The starting design was a helical minibinder of 87 residues, modelled against a GbsR/MarR family transcriptional regulator from Paracoccaceae. Its third helix lay across a largely hydrophobic surface, flanked by the second and fourth helices. All structures and binding effects described here were inferred by computation, not observed in experiments.

Target sequence: MSENPVDRFIETMGLMSQGDGGTRISGQILAYLLTEGEPRTLQQMTEALSISKGSASTNARMLEMHGLAQRVSHLGARQDGWEAVAEPHLQLLSRLVGRFRQNYLVIEDLVASFPPERADARQRVEDFNQFYRQSADFFEEWLAHMSSGAEVPPPPGATGHPDPSAED

Starting binder sequence: SDVELVKELIEIFRELKDGKIDAEEAAERIEEVDKKARSILMKEVVDAMRVLLKMYAISKDEEFKRTILDYALRYLELMLEFFKENQ

Folding the sequences together gives this model.
Amino acid sequence: MSENPVDRFIETMGLMSQGDGGTRISGQILAYLLTEGEPRTLQQMTEALSISKGSASTNARMLEMHGLAQRVSHLGARQDGWEAVAEPHLQLLSRLVGRFRQNYLVIEDLVASFPPERADARQRVEDFNQFYRQSADFFEEWLAHMSSGAEVPPPPGATGHPDPSAED
Amino acid sequence: SDVELVKELIEIFRELKDGKIDAEEAAERIEEVDKKARSILMKEVVDAMRVLLKMYAISKDEEFKRTILDYALRYLELMLEFFKENQ
């Protein structure tokens, strides 16, 4: 691993981005934008991360589509800059919730069409789908609280139910 | 087993919360868990933990960072019970 702490952060963010619908490079770009704290051009990305300009463009647009980065144009600027959005953690959690909820809803709809003679298959798929329902319910509760600007720890023993104490 | 892999993830996040490891070491150890995962749902749990670790790594607010770790551990306990009931 890199001995430079900023480079280590960038590399680690790349590693962590491969499993959430992103790419290593998109994670590295997000980390770079966060560490610089001001808009950066595609050319600056290519130089800082040793990536092609095409790769920088593709991955920066991916971050924009996912709501994690945004393009900034200034009057008189020769090139567009890119910056991380103000609250990228909200977008990260929102995307996770959306994926779990969508998977649940799609599977729920499909299994509703199973014929009666396949009741055992229906039950197995419904049990499998409880993973997505429980996961979506858990993270949706957290996301709703973060969007209101308050943080509420989960209650002891919560099992995906809304917590009455969440208003703390 | 999926139960054992969730227990490994719990250990990783507890060590991160206790300050025994940093986010880079946690990320590397999560990748080792991923290599052992053989079910779709265990892969989903690993993916969720990657997202939470990313949120942790980018946050500058120490109280929020602790909150992220608390939610990660509570989710993993929920998943531990899910896999125990479905193994």
């Amino acid at each position: 691993m890199s001995e430079n702490p900023v480079d280590r952060f960038i590399e680690t963010m790349g590693l962590m981005s491969q499993g959430d619908g992103g790419t290593r490079i998109s994670g590295q770009i997000l980390a770079y934008l966060l560490t610089e704290g001001e808009p950066r051009t595609l050319q600056q990305m290519t130089e800082a991360l040793s990536i092609s300009k095409g790769s920088a463009s593709t991955n920066a647009r991916m971050l924009e589509m996912h709501g994690l980065a945004q393009r900034v144009s200034h009057l008189g600027a020769r090139q567009d800059g890119w910056e991380a959005v103000a609250e990228p953690h909200l977008q990260l959690l929102s995307r996770l919730v959306g994926r779990f909820r969508q998977n649940y809803l799609v599977i729920e709809d499909l299994v509703a069409s199973f014929p009666p003679e396949r009741a055992d298959a229906r039950q197995r798929v419904e049990d499998f789908n409880q993973f997505y329902r429980q996961s979506a319910d858990f993270f949706e509760e957290w996301l709703a609280h973060m969007s209101s600007g308050a943080e509420v720890p989960p209650p002891p023993g919560a099992t995906g139910h809304p917590d009455p104490s969440a208003e703390d | 087993s999926d139960v054992e892999l969730v227990k490994e993830l719990i250990e990783i996040f507890r060590e991160l919360k206790d300050g025994k490891i940093d986010a880079e070491e946690a990320a590397e150890r999560i990748e080792e868990v991923d290599k052992k995962a053989r079910s779709i749902l265990m892969k989903e749990v690993v993916d969720a933990m990657r997202v939470l670790l990313k949120m942790y790594a980018i946050s500058k607010d120490e109280e929020f960072k602790r909150t992220i770790l608390d939610y990660a551990l509570r989710y993993l306990e929920l998943m531990l019970e899910f896999f125990k009931e479905n193994q």

Throughout, mutated residues belong to the binder, and the residues they contact belong to the target. Each variant was built on, and compared with, the best design so far, called the baseline.

The first variant changed Arg38 to Ser, Leu41 to His and Lys54 to Met. Arg38 had no steady contact, and Leu41 lay against Phe128, Phe131 and Tyr132. Lys54 touched Met13, Met16 and Leu92, hydrogen-bonded to Ser17 and formed a salt bridge with Asp20. The variant ranked better, and all three mutations entered the baseline. His41 added a hydrogen bond to the Phe128 backbone, while Met54 rested on Met16, Ser17 and Leu92. An uncharged chain may suit that greasy site, although the credit could not be divided.

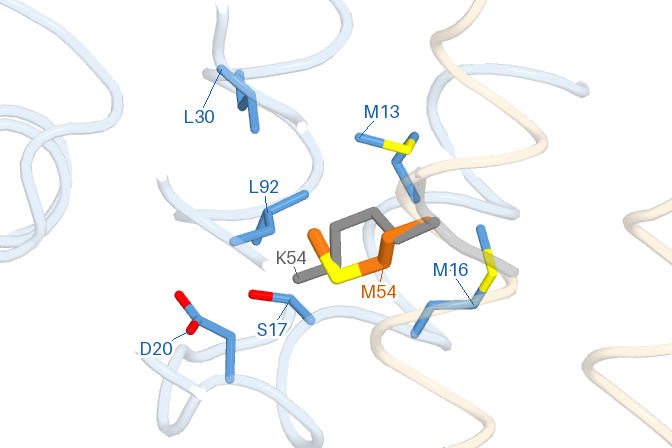
Lys54 to Met near target Met16, Ser17, Asp20 and Leu92, with the old side chain gray, the new one orange and target residues blue. These views use one predicted model apiece and draw its polar contacts as dashes; the discussion ignores those that don't recur across predictions.

Next came Glu24 to Leu, Glu28 to Lys and Met79 to Arg. Glu24 had paired with Arg8 and touched Thr12, Glu28 grazed Leu15, and Met79 lay on Phe131. This set was predicted to be advantageous and was carried forward. Leu24 packed against Arg8 and Glu11, with a backbone hydrogen bond to Thr12, while Lys28 remained marginal. Arg79 kept Phe131 and hydrogen-bonded to Gln134, and binder Ile30 and Glu31 reached Met16. Closer seating of the second helix and the new polar contact may both have helped.

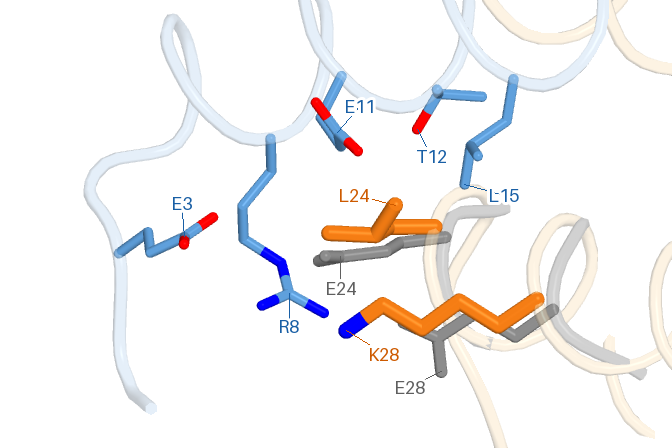
Glu24 to Leu and Glu28 to Lys, near target Arg8, Glu11, Thr12 and Leu15.

Arg50 to Asn was combined with Ile68 to Arg and Asp70 to Ser. Arg50 had spanned Met16, Gln18 and Gly19, Ile68 touched Trp142, and Asp70 touched Pro155. The result was a predicted loss. Asn50 hydrogen-bonded to the Gly19 backbone but left Gln18, Arg68 formed a salt bridge with Glu151, and Ser70 shifted to Pro154. The new polar contacts apparently did not offset the second helix's reduced packing on Met16.

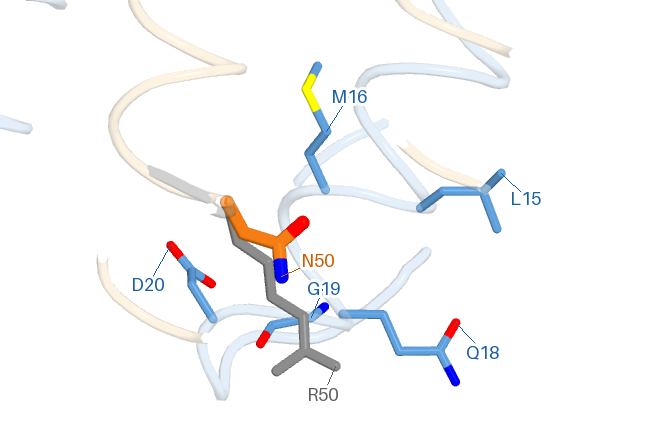
Arg50 to Asn, near target Met16, Gln18, Gly19 and Asp20.

Another variant took His41 to Ala, Asp47 to Lys and Leu52 to Trp. His41 had engaged Phe128, Phe131 and Tyr132, Asp47 touched Gly19, and Leu52 sat against Phe139 and Trp142. It was predicted to bind more weakly. Ala41 lost the hydrogen bond and Tyr132, and Lys47 brought a positive charge close to Arg99. Either could have outweighed the added contact between Trp52 and Phe138.

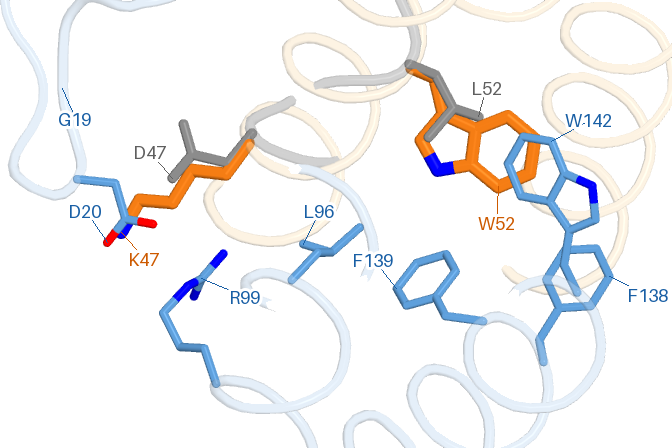
Leu52 to Trp and Asp47 to Lys, near target Arg99, Phe138, Phe139 and Trp142.

Arg50 to Val, Met54 to Ile and Met55 to Gln all fell on the third helix. Besides Arg50's hold around Gln18, Met54 had touched Met13, Met16, Ser17 and Leu92, and Met55 nestled among His89, Leu92, Leu93 and Trp142. The variant ranked far worse. Val50 left Gln18 and Gly19, Ile54 left Ser17, and Gln55 kept only His89. A polar amide was probably a poor match for this hydrophobic pocket, though it was never tested alone.

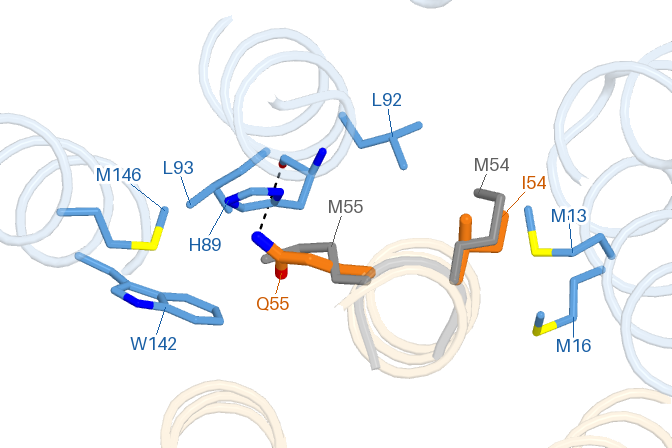
Met55 to Gln and Met54 to Ile, near target Met16, His89, Leu92 and Trp142.

Arg50 to Lys came with Tyr71 to Lys and Glu81 to Asn. Arg50 had lain by Gln18, and Glu81 had no steady partner. Tyr71 covered Phe138, Trp142 and the loop from Pro154 to Pro156, hydrogen-bonding to the Pro153 backbone. These mutations were predicted to be tolerated, and the baseline stood. Lys50 hydrogen-bonded to Gln18, while Lys71 kept the aromatic residues but released the loop, suggesting that the loop contributed little.

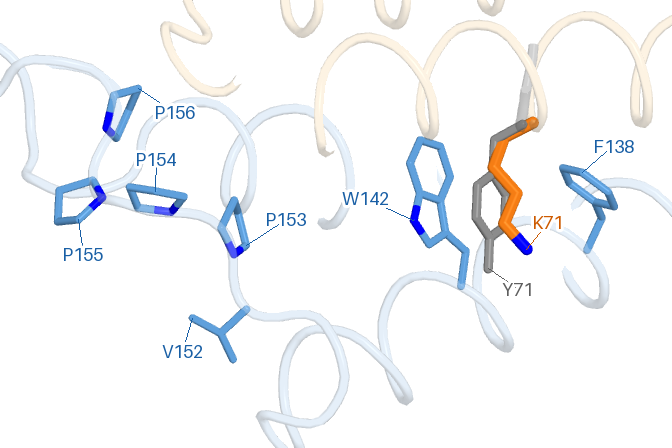
Tyr71 to Lys, near target Phe138, Trp142 and Pro153 to Pro156.

His41 to Leu, Val45 to Met and Leu53 to Val altered residues that had touched the Phe128 patch, Phe131 and Met16, respectively. The ranking was about the same, so none was kept. Each replacement retained its packing partners. Leu41 lacked the backbone hydrogen bond, which therefore seemed dispensable in this setting.

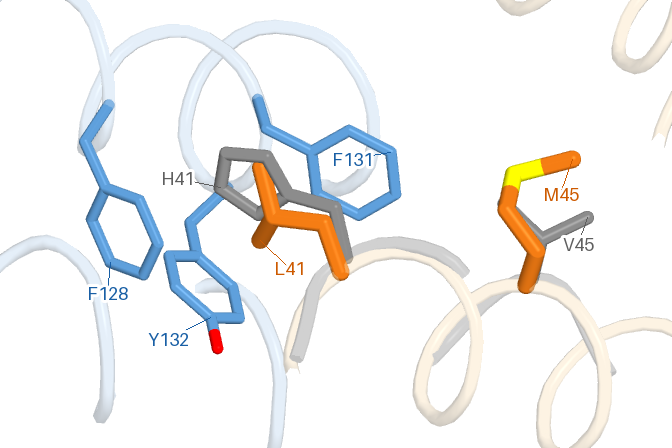
His41 to Leu and Val45 to Met, near target Phe128, Phe131 and Tyr132.

The following variant carried Glu44 to Val, Met54 to Leu and Ile58 to Tyr. Glu44 had touched Phe131 and hydrogen-bonded to Tyr132, Met54 reached Ser17, and Ile58 sat among Phe9, Met13, Leu34, Pro88 and His89. It was expected to be a weaker binder. Val44 exchanged Tyr132 for Phe100, and Leu54 lost Ser17. Tyr58 found Leu30 and the Val85 backbone but gave up Phe9 and His89, perhaps because its ring was too large for the original pocket.

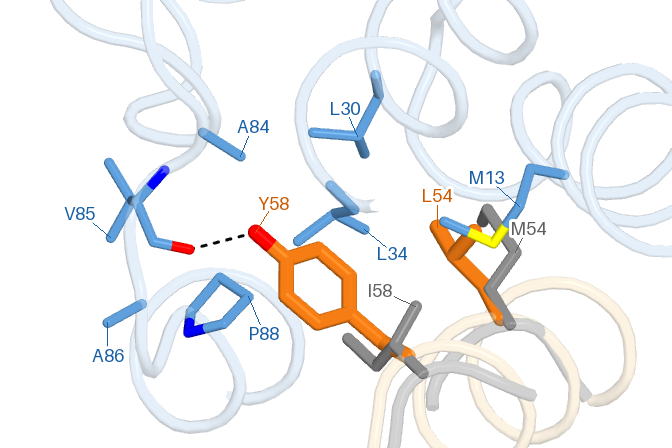
Ile58 to Tyr and Met54 to Leu, near target Met13, Leu34, Val85 and Pro88.

Asp47 to Tyr, Arg50 to Met and Val51 to Tyr replaced three residues that met Gly19, with Val51 also touching Leu92 and Leu96. The predicted loss was large. Both tyrosines contacted Asp20 and Leu96, Tyr51 hydrogen-bonded to the Leu92 backbone, and Met50 left Gln18. Meanwhile, binder Ala27 and Ile30 came off Met16. The bulky rings may have forced the binder to sit differently.

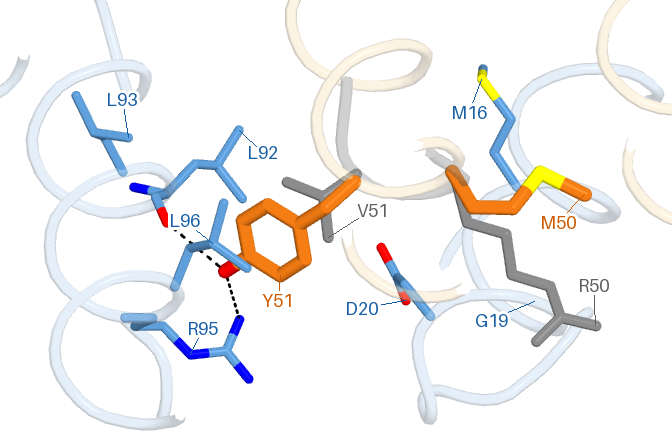
Val51 to Tyr and Arg50 to Met, near target Gly19, Asp20, Leu92 and Leu96.

Ile30 to Glu was tried with Arg50 to Val and Asn86 to Ala. Ile30 and Arg50 had both touched Met16, whereas Asn86 had no steady contact. The combination was predicted to be damaging. Glu30 made no lasting contact, and Val50 traded Gln18 for Asp20. A carboxylate likely made a poor cover for the hydrophobic Met16.

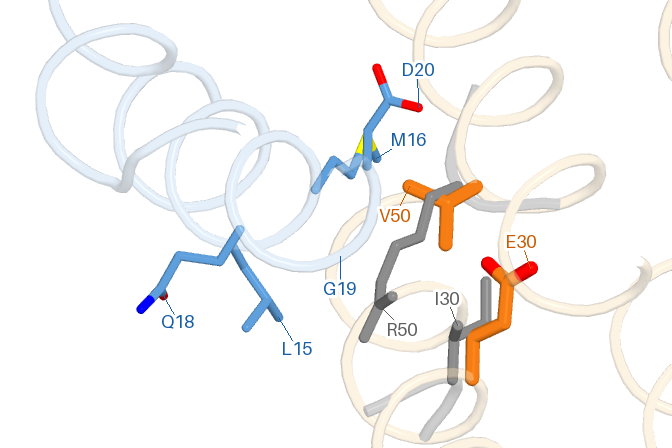
Arg50 to Val and Ile30 to Glu, near target Met16, Gln18 and Asp20.

Glu25 to Lys, Met54 to Val and Glu81 to Phe came next. Glu25 had only brushed Arg8, Met54 lay between Met16, Ser17 and Leu92, and Glu81 was free of the target. This variant was predicted to bind much more weakly. Lys25 had no steady partner, Phe81 touched His161, and Val54 lost Ser17. As the only mutation in the central interface, the short, branched valine was the likeliest cause.

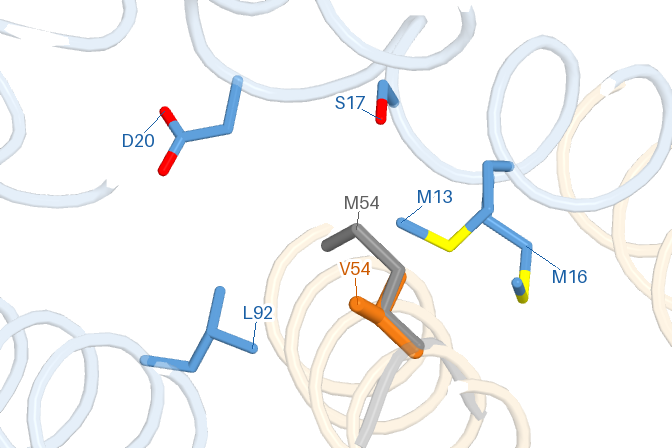
Met54 to Val, near target Met13, Met16, Ser17 and Leu92.

Arg50 to Gln accompanied Ile68 to Phe and Tyr71 to Val. The old residues had contacted the stretch around Gln18, Trp142, and the aromatic residues and proline loop, respectively. No clear change in binding was predicted, and the baseline remained. Gln50 preserved Arg50's partners, Phe68 moved to His89 and Met146, and Val71 kept only Phe138 and Trp142. Again, the loop appeared to matter little.

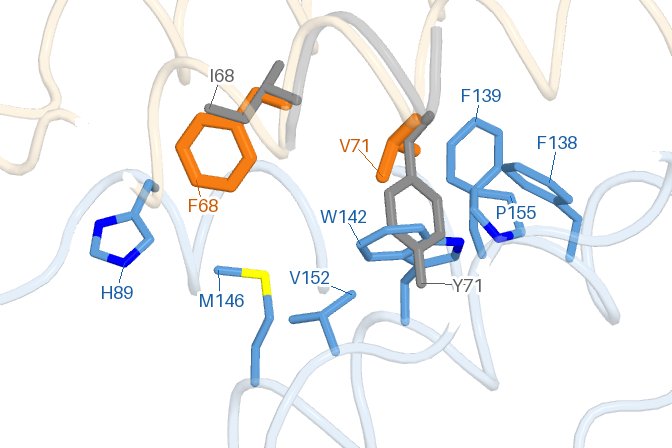
Tyr71 to Val and Ile68 to Phe, near target His89, Phe138, Trp142 and Met146.

Ile30 to Val, Val45 to Leu and Leu53 to Met were conservative exchanges. Ile30 and Leu53 had rested on Met16, and Val45 on Phe131. The variant ranked level with the baseline and was not adopted. Val30 and Met53 still covered Met16, while Leu45 only skimmed Phe131. Exact shape seemed unimportant at these positions.

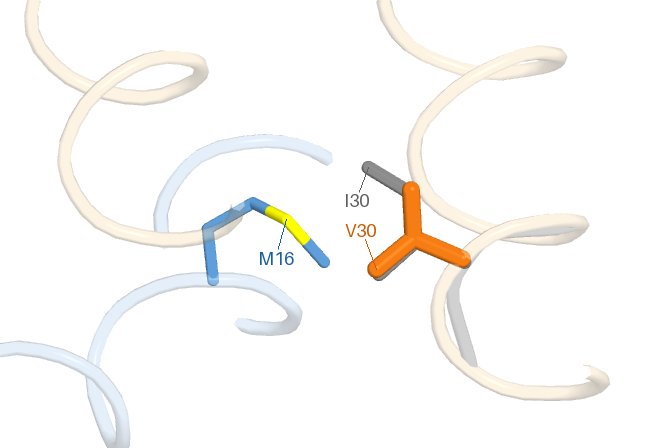
Ile30 to Val, beside target Met16.

Leu24 to Glu, His41 to Leu and Arg79 to Met restored starting residues. Leu24 had touched Arg8, Glu11 and Thr12, while His41 and Arg79 hydrogen-bonded to Phe128 and Gln134. The variant ranked worse. Glu24 regained its salt bridge with Arg8, but those hydrogen bonds vanished and the second helix lost its packing on Met16. Since Leu41 had been tolerated in an earlier variant, positions 24 and 79 were the stronger suspects.

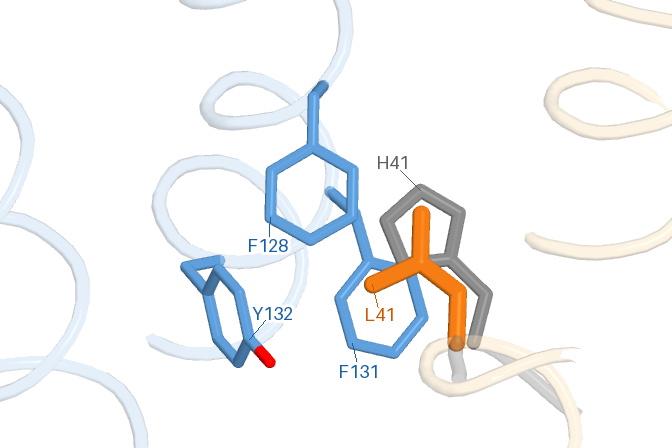
His41 to Leu, near target Phe128, Phe131 and Tyr132.

Leu53 to Val was then joined by Phe64 to Leu and Glu81 to Arg. Leu53 had touched Met16, Phe64 touched His89 and Met146, and Glu81 had no regular partner. The predicted effect was neutral, leaving the baseline in place. Val53 kept Met16, Arg81 stayed free, and Leu64 retained only His89, so the Met146 contact was probably minor.

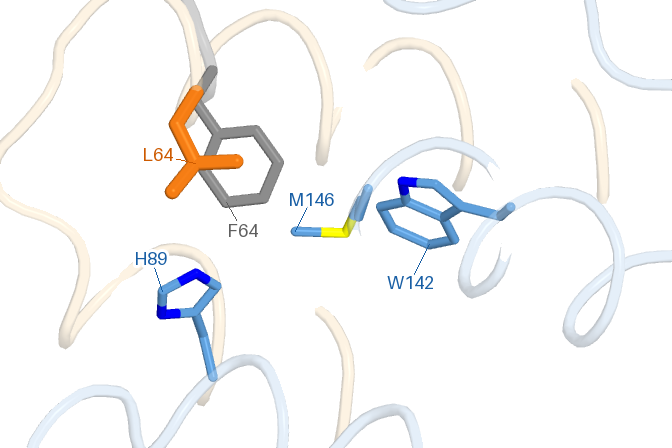
Phe64 to Leu, near target His89, Trp142 and Met146.

His41 to Phe, Ala48 to Leu and Met54 to Leu formed another set. His41 had bonded to Phe128, Ala48 faced Leu96, Phe100 and Phe139, and Met54 reached Ser17. A weaker binder was expected from the result. Phe41 lost the hydrogen bond, and Leu48 added bulk without finding new partners, which may have meant crowding. Leu54 missed Ser17, as had every branched residue tried there.

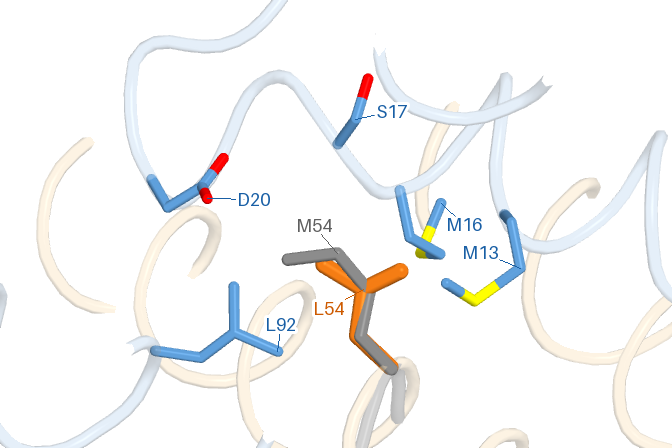
Met54 to Leu, near target Met13, Met16, Ser17 and Leu92.

Ile30 to Phe was grouped with Arg74 to Glu and Glu81 to Pro. Ile30 had lain on Met16, Arg74 touched Phe138 and the loop while hydrogen-bonding to the Pro156 backbone, and Glu81 had no steady contact. The set was predicted to be tolerated but was not retained. Phe30 still covered Met16, and Pro81 made no steady contact. Glu74 kept the packing without the hydrogen bond, suggesting that charge mattered little there.

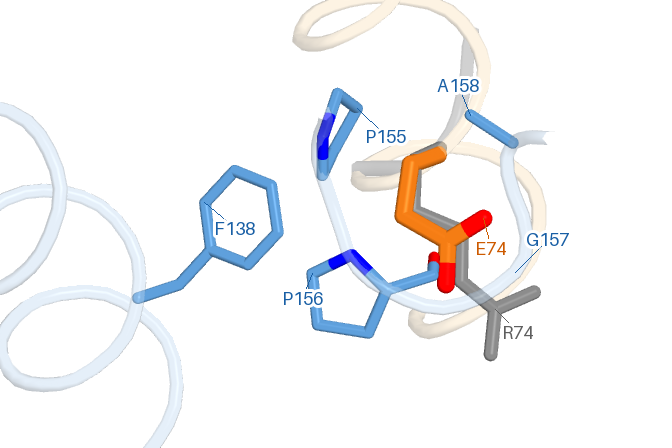
Arg74 to Glu, near target Phe138, Pro155, Pro156 and Gly157.

Leu24 to Gln came with Arg50 to Leu and Lys84 to His. Leu24 had met Arg8, Glu11 and Thr12, Arg50 lay along Met16, Gln18 and Gly19, and Lys84 had no steady partner. The ranking barely moved, and the baseline held. Gln24 hydrogen-bonded to Thr12, Leu50 kept Arg50's partners, and His84 stayed free. Position 50 apparently needed no charge. Binder Ile30 and Glu31 left Met16 here too, so that loss alone could not explain the earlier declines.

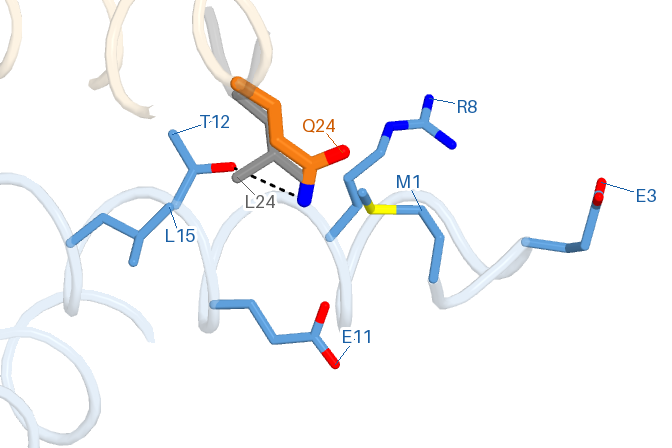
Leu24 to Gln, near target Arg8, Glu11 and Thr12.

The best design was therefore the second variant, carrying Glu24 to Leu, Glu28 to Lys, Arg38 to Ser, Leu41 to His, Lys54 to Met and Met79 to Arg. It ranked better than the start, with a confidently predicted interface.

Final binder sequence: SDVELVKELIEIFRELKDGKIDALEAAKRIEEVDKKASSIHMKEVVDAMRVLLMMYAISKDEEFKRTILDYALRYLELRLEFFKENQ

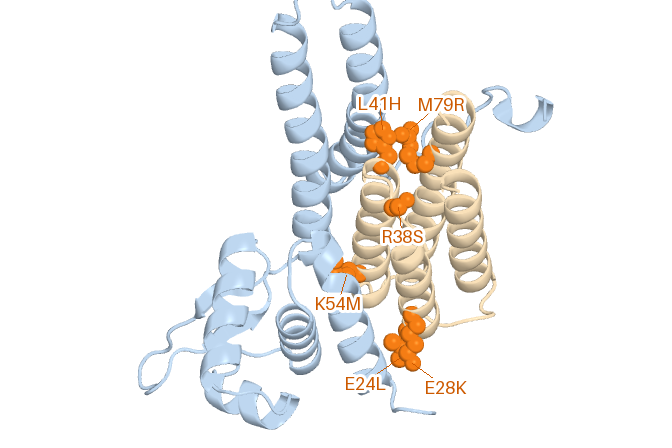
The final complex, with the target pale blue, the binder pale orange and side chains that differ from the start as orange spheres.

Because mutations always came in groups, the lessons for single positions remained inferences. The predictions favored a closely fitted hydrophobic face on the binder's third helix: small Ala48 and Val51 against target Leu96, Leu52 and Met55 against Trp142, and Ile58 by Phe9 and Pro88. At position 54 they favored a long, unbranched methionine reaching target Ser17, since every variant with Leu, Ile or Val there ranked worse.

Around that core, the predictions favored hydrophobic residues at binder positions 30 and 53 to cover target Met16, His or Leu at 41 against the aromatic patch, and Arg at 79 reaching Gln134. Leu or Gln suited position 24, and the tolerated replacements at 50, Lys, Gln and Leu, all reached target Gln18. Contacts with the proline loop appeared optional. The choices to avoid were those associated with predicted losses: greater bulk at 48, 51, 52 or 58, a polar residue at 55, an acid at 30, and a positive charge at 47 beside target Arg99.